# Designing a minibinder against a CRM domain-containing protein

The target is a CRM domain-containing protein from Acidithiobacillales.

Target sequence: MLSSKERQALKARAHPLQPVLLVGSAGLGPALMEELDRVLLHHELIKVRLPAVERELRDAMVAEILATSGAEAIARIGRILILYRPRPPEPGTLASAATPVPARKVAARRTRH

Starting minibinder sequence: GLTMRQYFENFLRDMEDADSRLARRLARAIRRFLRNGGLEDAERFLREAQSIYRRNASSPEDEELFDSFLHAFKVAVKAEQ

Predicted starting complex, target first:
Amino acid sequence: MLSSKERQALKARAHPLQPVLLVGSAGLGPALMEELDRVLLHHELIKVRLPAVERELRDAMVAEILATSGAEAIARIGRILILYRPRPPEPGTLASAATPVPARKVAARRTRH
Amino acid sequence: GLTMRQYFENFLRDMEDADSRLARRLARAIRRFLRNGGLEDAERFLREAQSIYRRNASSPEDEELFDSFLHAFKVAVKAEQ
């Protein structure tokens, strides 16, 4: 469970993002859920644009997304859903010995002003 | 990184279909600021937005929207420094 401070930091990180997934009015299918899993593994923090449907149906879609993806909802802004799912640590007993130069080094090098 | 204008443009896009009285009035204020304002106007814009919130907020969704706006505002102003 995220602390209030962690949640606020994630909201700040989300501001510049553009949606990486657009959910159509047909809703959630296996292909979309597989893509959601893939983008969460790659980015951890994403924006999803929900369809222009009845609020109750949109709420049901959000509930299904959270239940099936394991992501946490950081915020909702109209049709935008902000999701966070940290990558699991690498499996195995040698994680500390194997981590000095991870393959995804680029994301850790961001500079802020 | 993004400019102040781009942060506010992204926020407007994110809130496009928020349909409360607060959302509509906040969006109008943001658009007005984008047409006419710069960094020197940011404090006045913030006060206007806070007044809009006090007069129009009616739900937890409105509170979350305005909290998100405050975060966007802080980041946007910092981008101009």

All structures and binding outcomes here are computed predictions, with no measured affinities behind them.

## The binder's first and fourth helices

What happens if the starting binder takes D14L/H71S, with one mutation in helix 1 and the other in helix 4? The design ranks lower. Neither binder can be placed reliably on the target, so no contacts explain the difference, and neither mutation can be singled out. The starting sequence remains the running best.

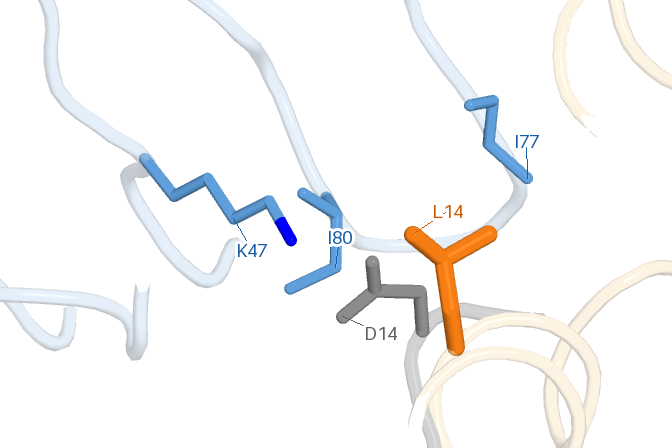
Binder mutation D14L near target K47, I77 and I80, with the old side chain in gray, the new one in orange and target residues in blue. The close-ups each come from a single predicted structure, whose polar contacts are dashed; only those that persist from model to model count as bonds in the text.

And if that histidine alone changes, through H71V? Predicted binding is far stronger. The binder now has a well-defined placement, with V71 resting against K11 and A12 on a target helix. Valine is compact and nonpolar, which probably suits the alanine methyl group and the lysine's hydrocarbon stem better than a polar ring does. H71V becomes the running best.

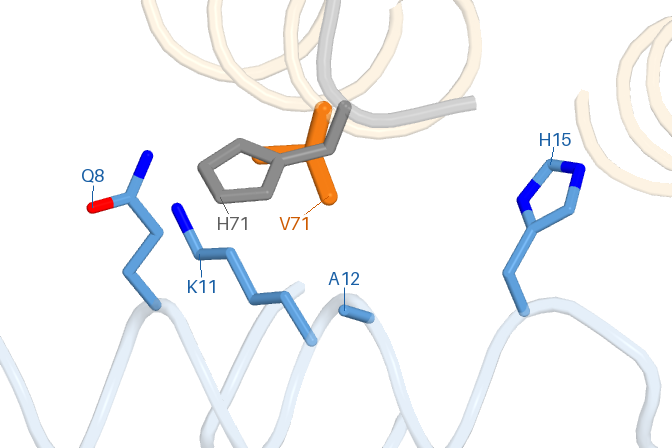
Binder mutation H71V beside target Q8, K11, A12 and H15.

What does N10D, which turns an amide in helix 1 into an acid, do? It ranks far lower. Binder N10 only brushes target H15, P16 and Q18, yet with aspartate the whole placement becomes uncertain. Aspartate has nearly the same shape but is charged and cannot donate a side-chain hydrogen bond, so this target loop may need a neutral donor.

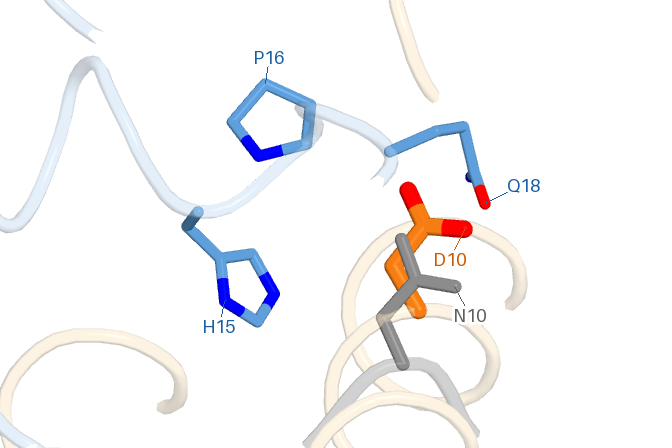
Binder mutation N10D with target H15, P16 and Q18.

How does the opposite exchange, acid to amide, fare with E64Q in helix 4? The modelled interface deteriorates sharply. Binder E64 lies against A75 and R76 of a target strand and hydrogen-bonds to the R76 backbone, whereas glutamine merely grazes R76. A carboxylate is a stronger hydrogen-bond acceptor than an amide, which may be what holds this side chain to the strand.

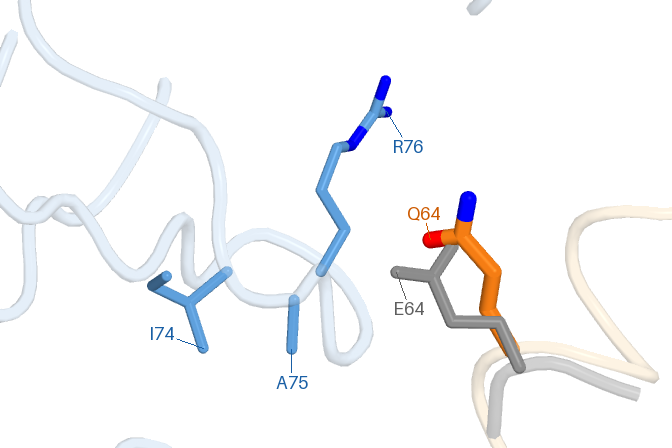
Binder mutation E64Q next to target I74, A75 and R76.

One helical turn away, what follows from removing another acid with E61A? The mutation is predicted to be harmless, though it brings no gain and is not kept. Binder E61 leans on target R55 and forms a salt bridge with it, while alanine hardly reaches it. The bridge apparently adds little, as is common when water competes for both charges.

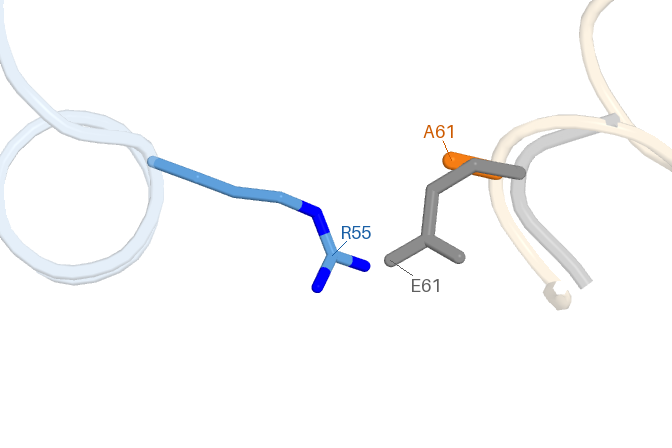
Binder mutation E61A opposite target R55.

Back in helix 1, what is the effect of R13Y/D14E? Predicted binding is much weaker, and the binder has no dependable placement. In the running best, R13 just skims target Q18 and R49, while D14 makes a salt bridge with target K47 and sits against I77 and I80. A longer acid may fit that spot poorly, but the new tyrosine could also be responsible.

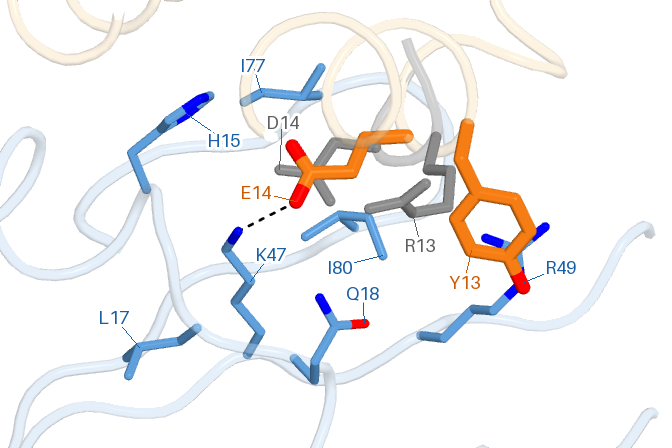
Binder mutations R13Y/D14E among target H15, L17, Q18, K47, R49, I77 and I80.

Suppose a charge in helix 4 is reversed by D67K: where does the design land? It ranks lower than the running best. Both side chains make only faint contact with target K11, so the contacts alone do not explain the drop. Charges act at a distance, however, and a lysine near K11 plausibly turns attraction into repulsion.

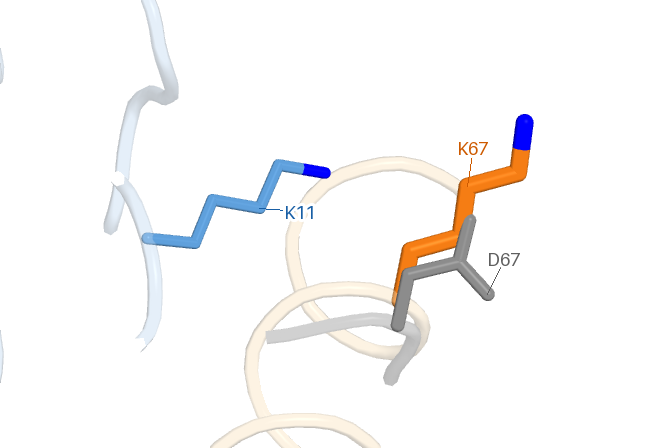
Binder mutation D67K near target K11.

## Around target H15 and I77

What if Y7T/E64F takes a ring from helix 1 and adds one to helix 4? The design ranks far lower. Binder Y7 lies on target H15 and P16, with a backbone hydrogen bond to H15, but threonine holds no lasting contact. F64 gives up the bond to target R76 and settles against K11, H15, A75 and I77 as the binder shifts.

Binder D14 switches its salt bridge from target K47 to R49, and binder E16 pairs with target R79. Meanwhile, binder R13 approaches the like charge of R49, and binder L2 and F11 leave target P16 and I77, respectively. The new contacts apparently fail to repay the losses, though the blame cannot be divided between the mutations.

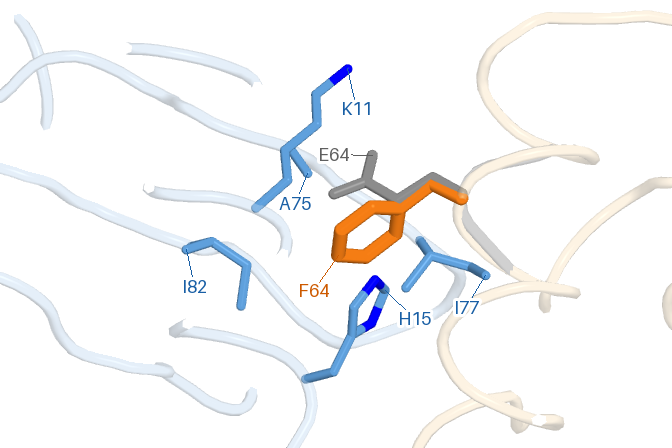
Binder mutation E64F with target K11, H15, A75, I77 and I82, the old binder overlaid on the new pose.

How does the complex respond to L65Y in helix 4? Predicted binding becomes far weaker. Binder L65 touches target I77 only lightly, and with tyrosine no reliable arrangement emerges. Light contact need not mean spare room: a rigid ring may crowd the target or disturb the binder's own packing.

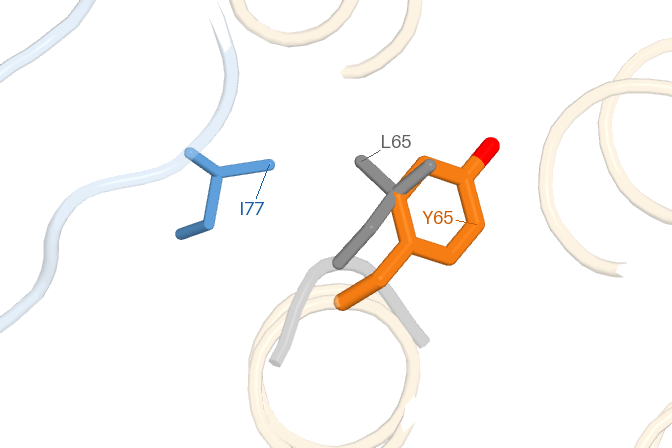
Binder mutation L65Y beside target I77.

What comes of shortening two side chains with N56A/A72G? The modelled interface improves, and both mutations join H71V in the running best. Binder position 56, in helix 3, has no persistent target contact before or after. In helix 4, A72 presses on target H15, which glycine only brushes. Elsewhere, binder D67 gains a salt bridge with target K11, while binder Y7 loses its backbone hydrogen bond to H15. Removing a methyl group may let helix 4 settle differently, and alanine may stabilize helix 3, but neither mutation is tested alone.

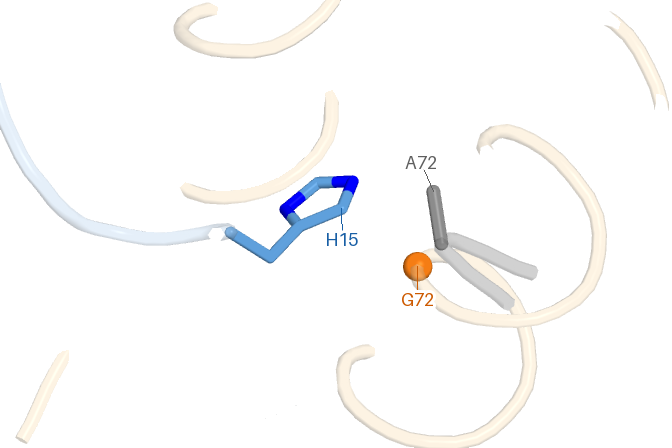
Binder mutation A72G against target H15.

On this new background, what does L65W do? The design ranks far lower. The leucine's slight contact with target I77 gives way to a complex with no trustworthy placement. Tryptophan and tyrosine give the same result here, which suggests that binder position 65 cannot accommodate a large aromatic side chain.

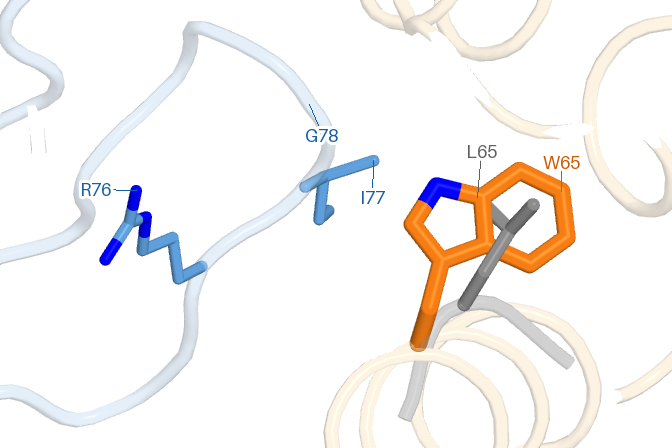
Binder mutation L65W near target R76, I77 and G78.

How does serine compare with valine in V71S? Predicted binding is much weaker. Binder V71 sits snugly on target K11 and A12, whereas serine only skims those residues and H15. Binder N10 also loses a hydrogen bond to the target H15 backbone, and binder D67 loses its bridge to K11. The nonpolar contact at 71 seems to steady interactions well beyond itself.

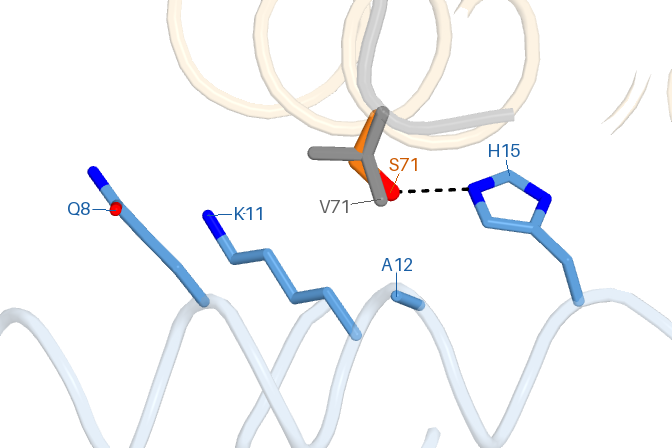
Binder mutation V71S with target Q8, K11, A12 and H15.

What if two acids in helix 4 become aromatic, as in E61Y/E64Y? The pair is predicted to be very harmful. The running best has a salt bridge from E61 to target R55, and its E64 lies along target A75 and R76, bonded to the R76 backbone. With the tyrosines, the binder's position is unresolved. Since E61A changes little and E64Q costs a great deal, position 64 is the likelier cause.

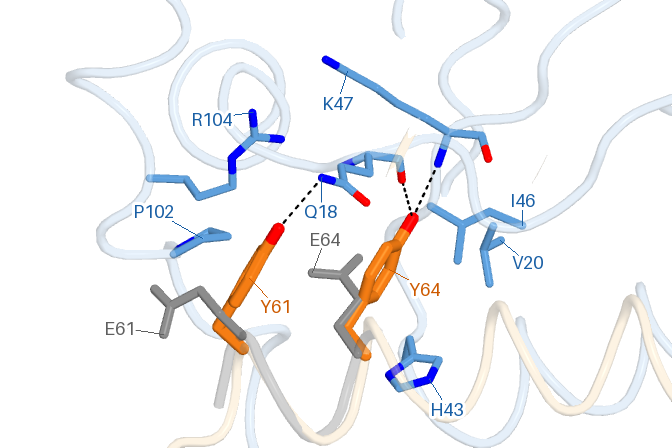
Binder mutations E61Y/E64Y with target Q18, V20, H43, I46, K47, P102 and R104, the old binder overlaid on the new pose.

Farther along helix 4, what is the result of S68W? Predicted binding is far stronger, making this the new running best. Binder S68 contacts target I77 alone. Tryptophan keeps that contact and reaches K11, A14 and H15 on the target helix, along with K47, A75 and I82 on the strands. It also forms a backbone hydrogen bond with H15.

Binder V71 now rests on target H15 as well, and binder G72 gains a backbone hydrogen bond to it, although binder F11 parts from target I77. The broad indole ring probably fills a largely nonpolar hollow between helix and strands that serine leaves empty.

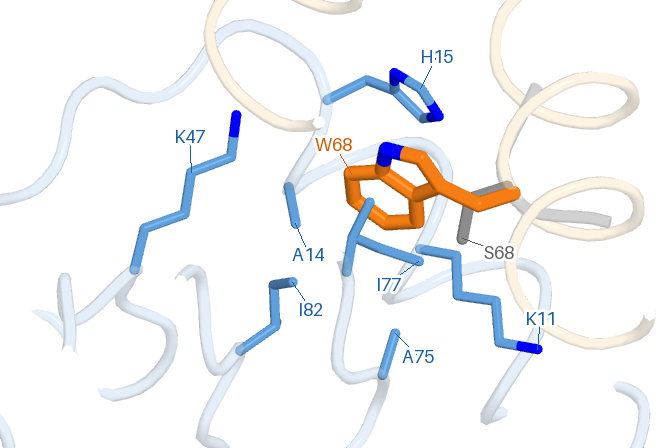
Binder mutation S68W among target K11, A14, H15, K47, A75, I77 and I82.

## The target helix and the rim of the site

Next to that tryptophan, how does V71Y fare? The modelled interface deteriorates badly. Binder V71 fits against target K11, A12 and H15, while tyrosine lies on Q8 and K11. In helix 1, binder Y7 comes off target P16, and binder N10 loses its hydrogen bonds to the backbone of target H15 and L17. The ring may be prying the partners apart. With histidine and serine also ranking far below valine, this position appears to need a modest nonpolar side chain.

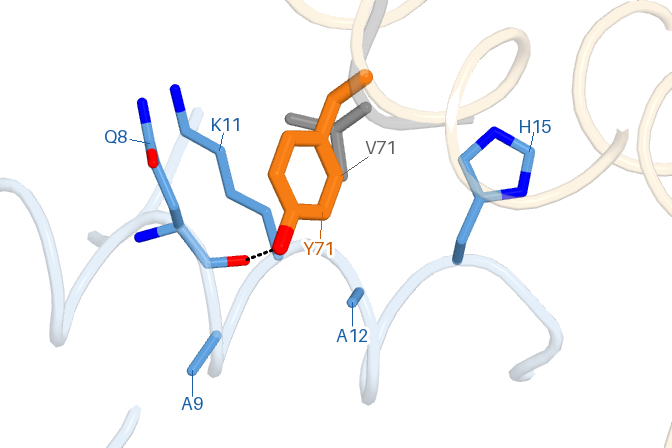
Binder mutation V71Y beside target Q8, A9, K11, A12 and H15.

What about adding a charge one turn later, with V75E? The design ranks about the same and is not carried forward. Valine and glutamate both lie against target A12. Glutamate's methylene groups may preserve the contact while its charged tip stays in water.

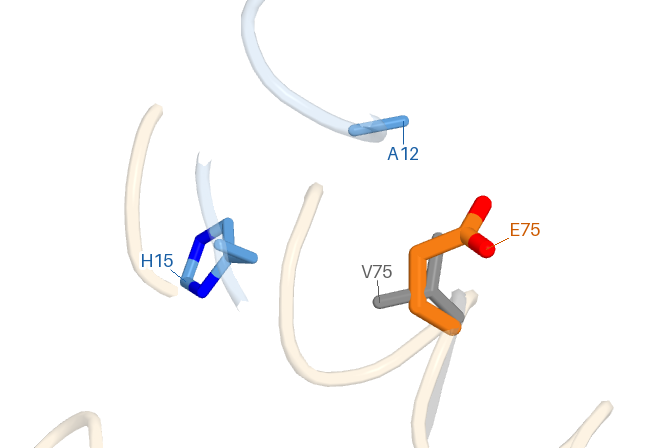
Binder mutation V75E near target A12 and H15.

Where does E61W/L65D, near the other end of helix 4, leave the design? It ranks far below the running best. Binder E61 pairs with target R55 and binder L65 grazes target I77, but the mutant has no convincing placement. Given that E61A is tolerated and the other replacements of L65 are not, loss of the leucine is the stronger suspect, although tryptophan may contribute.

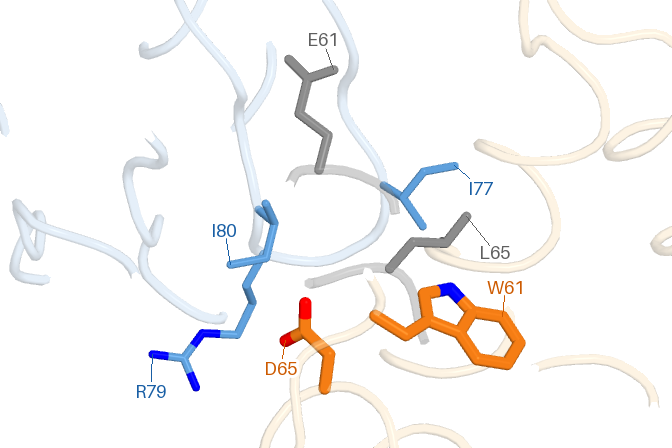
Binder mutations E61W/L65D with target I77, R79 and I80, the old binder overlaid on the new pose.

And what does E16Y do in the loop after helix 1? Predicted binding is essentially unchanged, so the running best stands. Binder E16 scarcely meets target R49, and tyrosine makes no consistent contact. There seems to be little at this position for either side chain to engage.

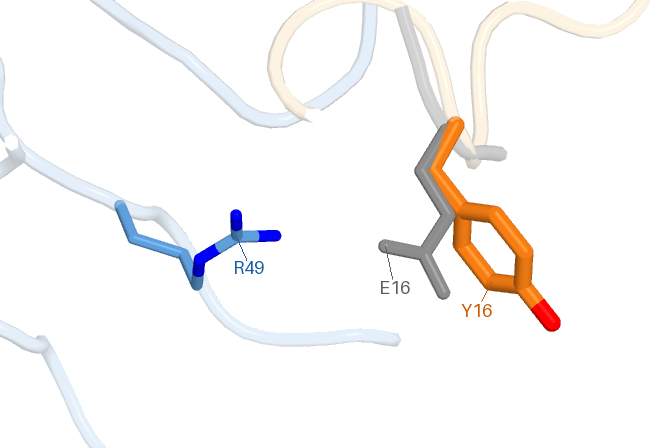
Binder mutation E16Y with target R49.

## The interface as a whole

The best design overall carries N56A/S68W/H71V/A72G. It ranks far higher than the start, and its interface is predicted with confidence.

Final sequence: GLTMRQYFENFLRDMEDADSRLARRLARAIRRFLRNGGLEDAERFLREAQSIYRRAASSPEDEELFDWFLVGFKVAVKAEQ

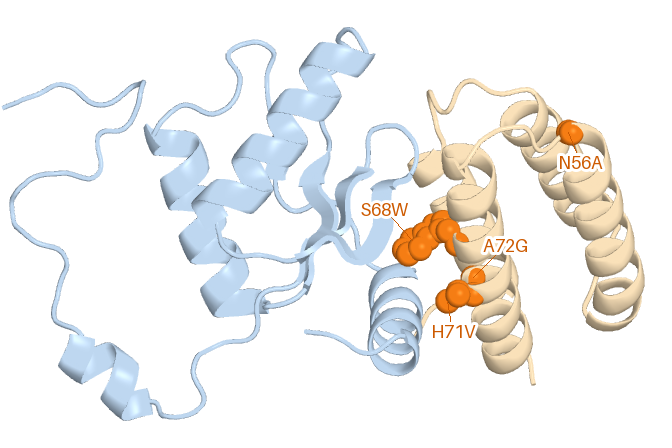
The final complex, with the target in pale blue, the binder in pale orange and the side chains that differ from the start as orange spheres.

So what does this target want from a binder? Above all, the predictions favor tryptophan at binder position 68, spanning the target's helix and strands, and a compact nonpolar residue such as valine at 71, against target K11, A12 and H15. Glycine at 72 is favored too, though only tested together with alanine at 56.

Around that center, they favor specific polar groups. Binder position 10 is best left as asparagine, which hydrogen-bonds to target Q18 and the backbone of H15 and L17. Position 64 calls for glutamate at the target R76 backbone, and position 67 for aspartate, which bridges to target K11 and hydrogen-bonds to Q8. Binder D14 and D17 pair with target K47 and R79, and binder L2 and Y7 cover target P16, but their individual contributions are not isolated.

The predictions argue against serine or a ring at binder position 71, large aromatics in place of leucine at 65, a positive charge at 67, and exchanges between acid and amide at 10 or 64. They leave more freedom at 16, 61 and 75, where the single mutations tried make little difference.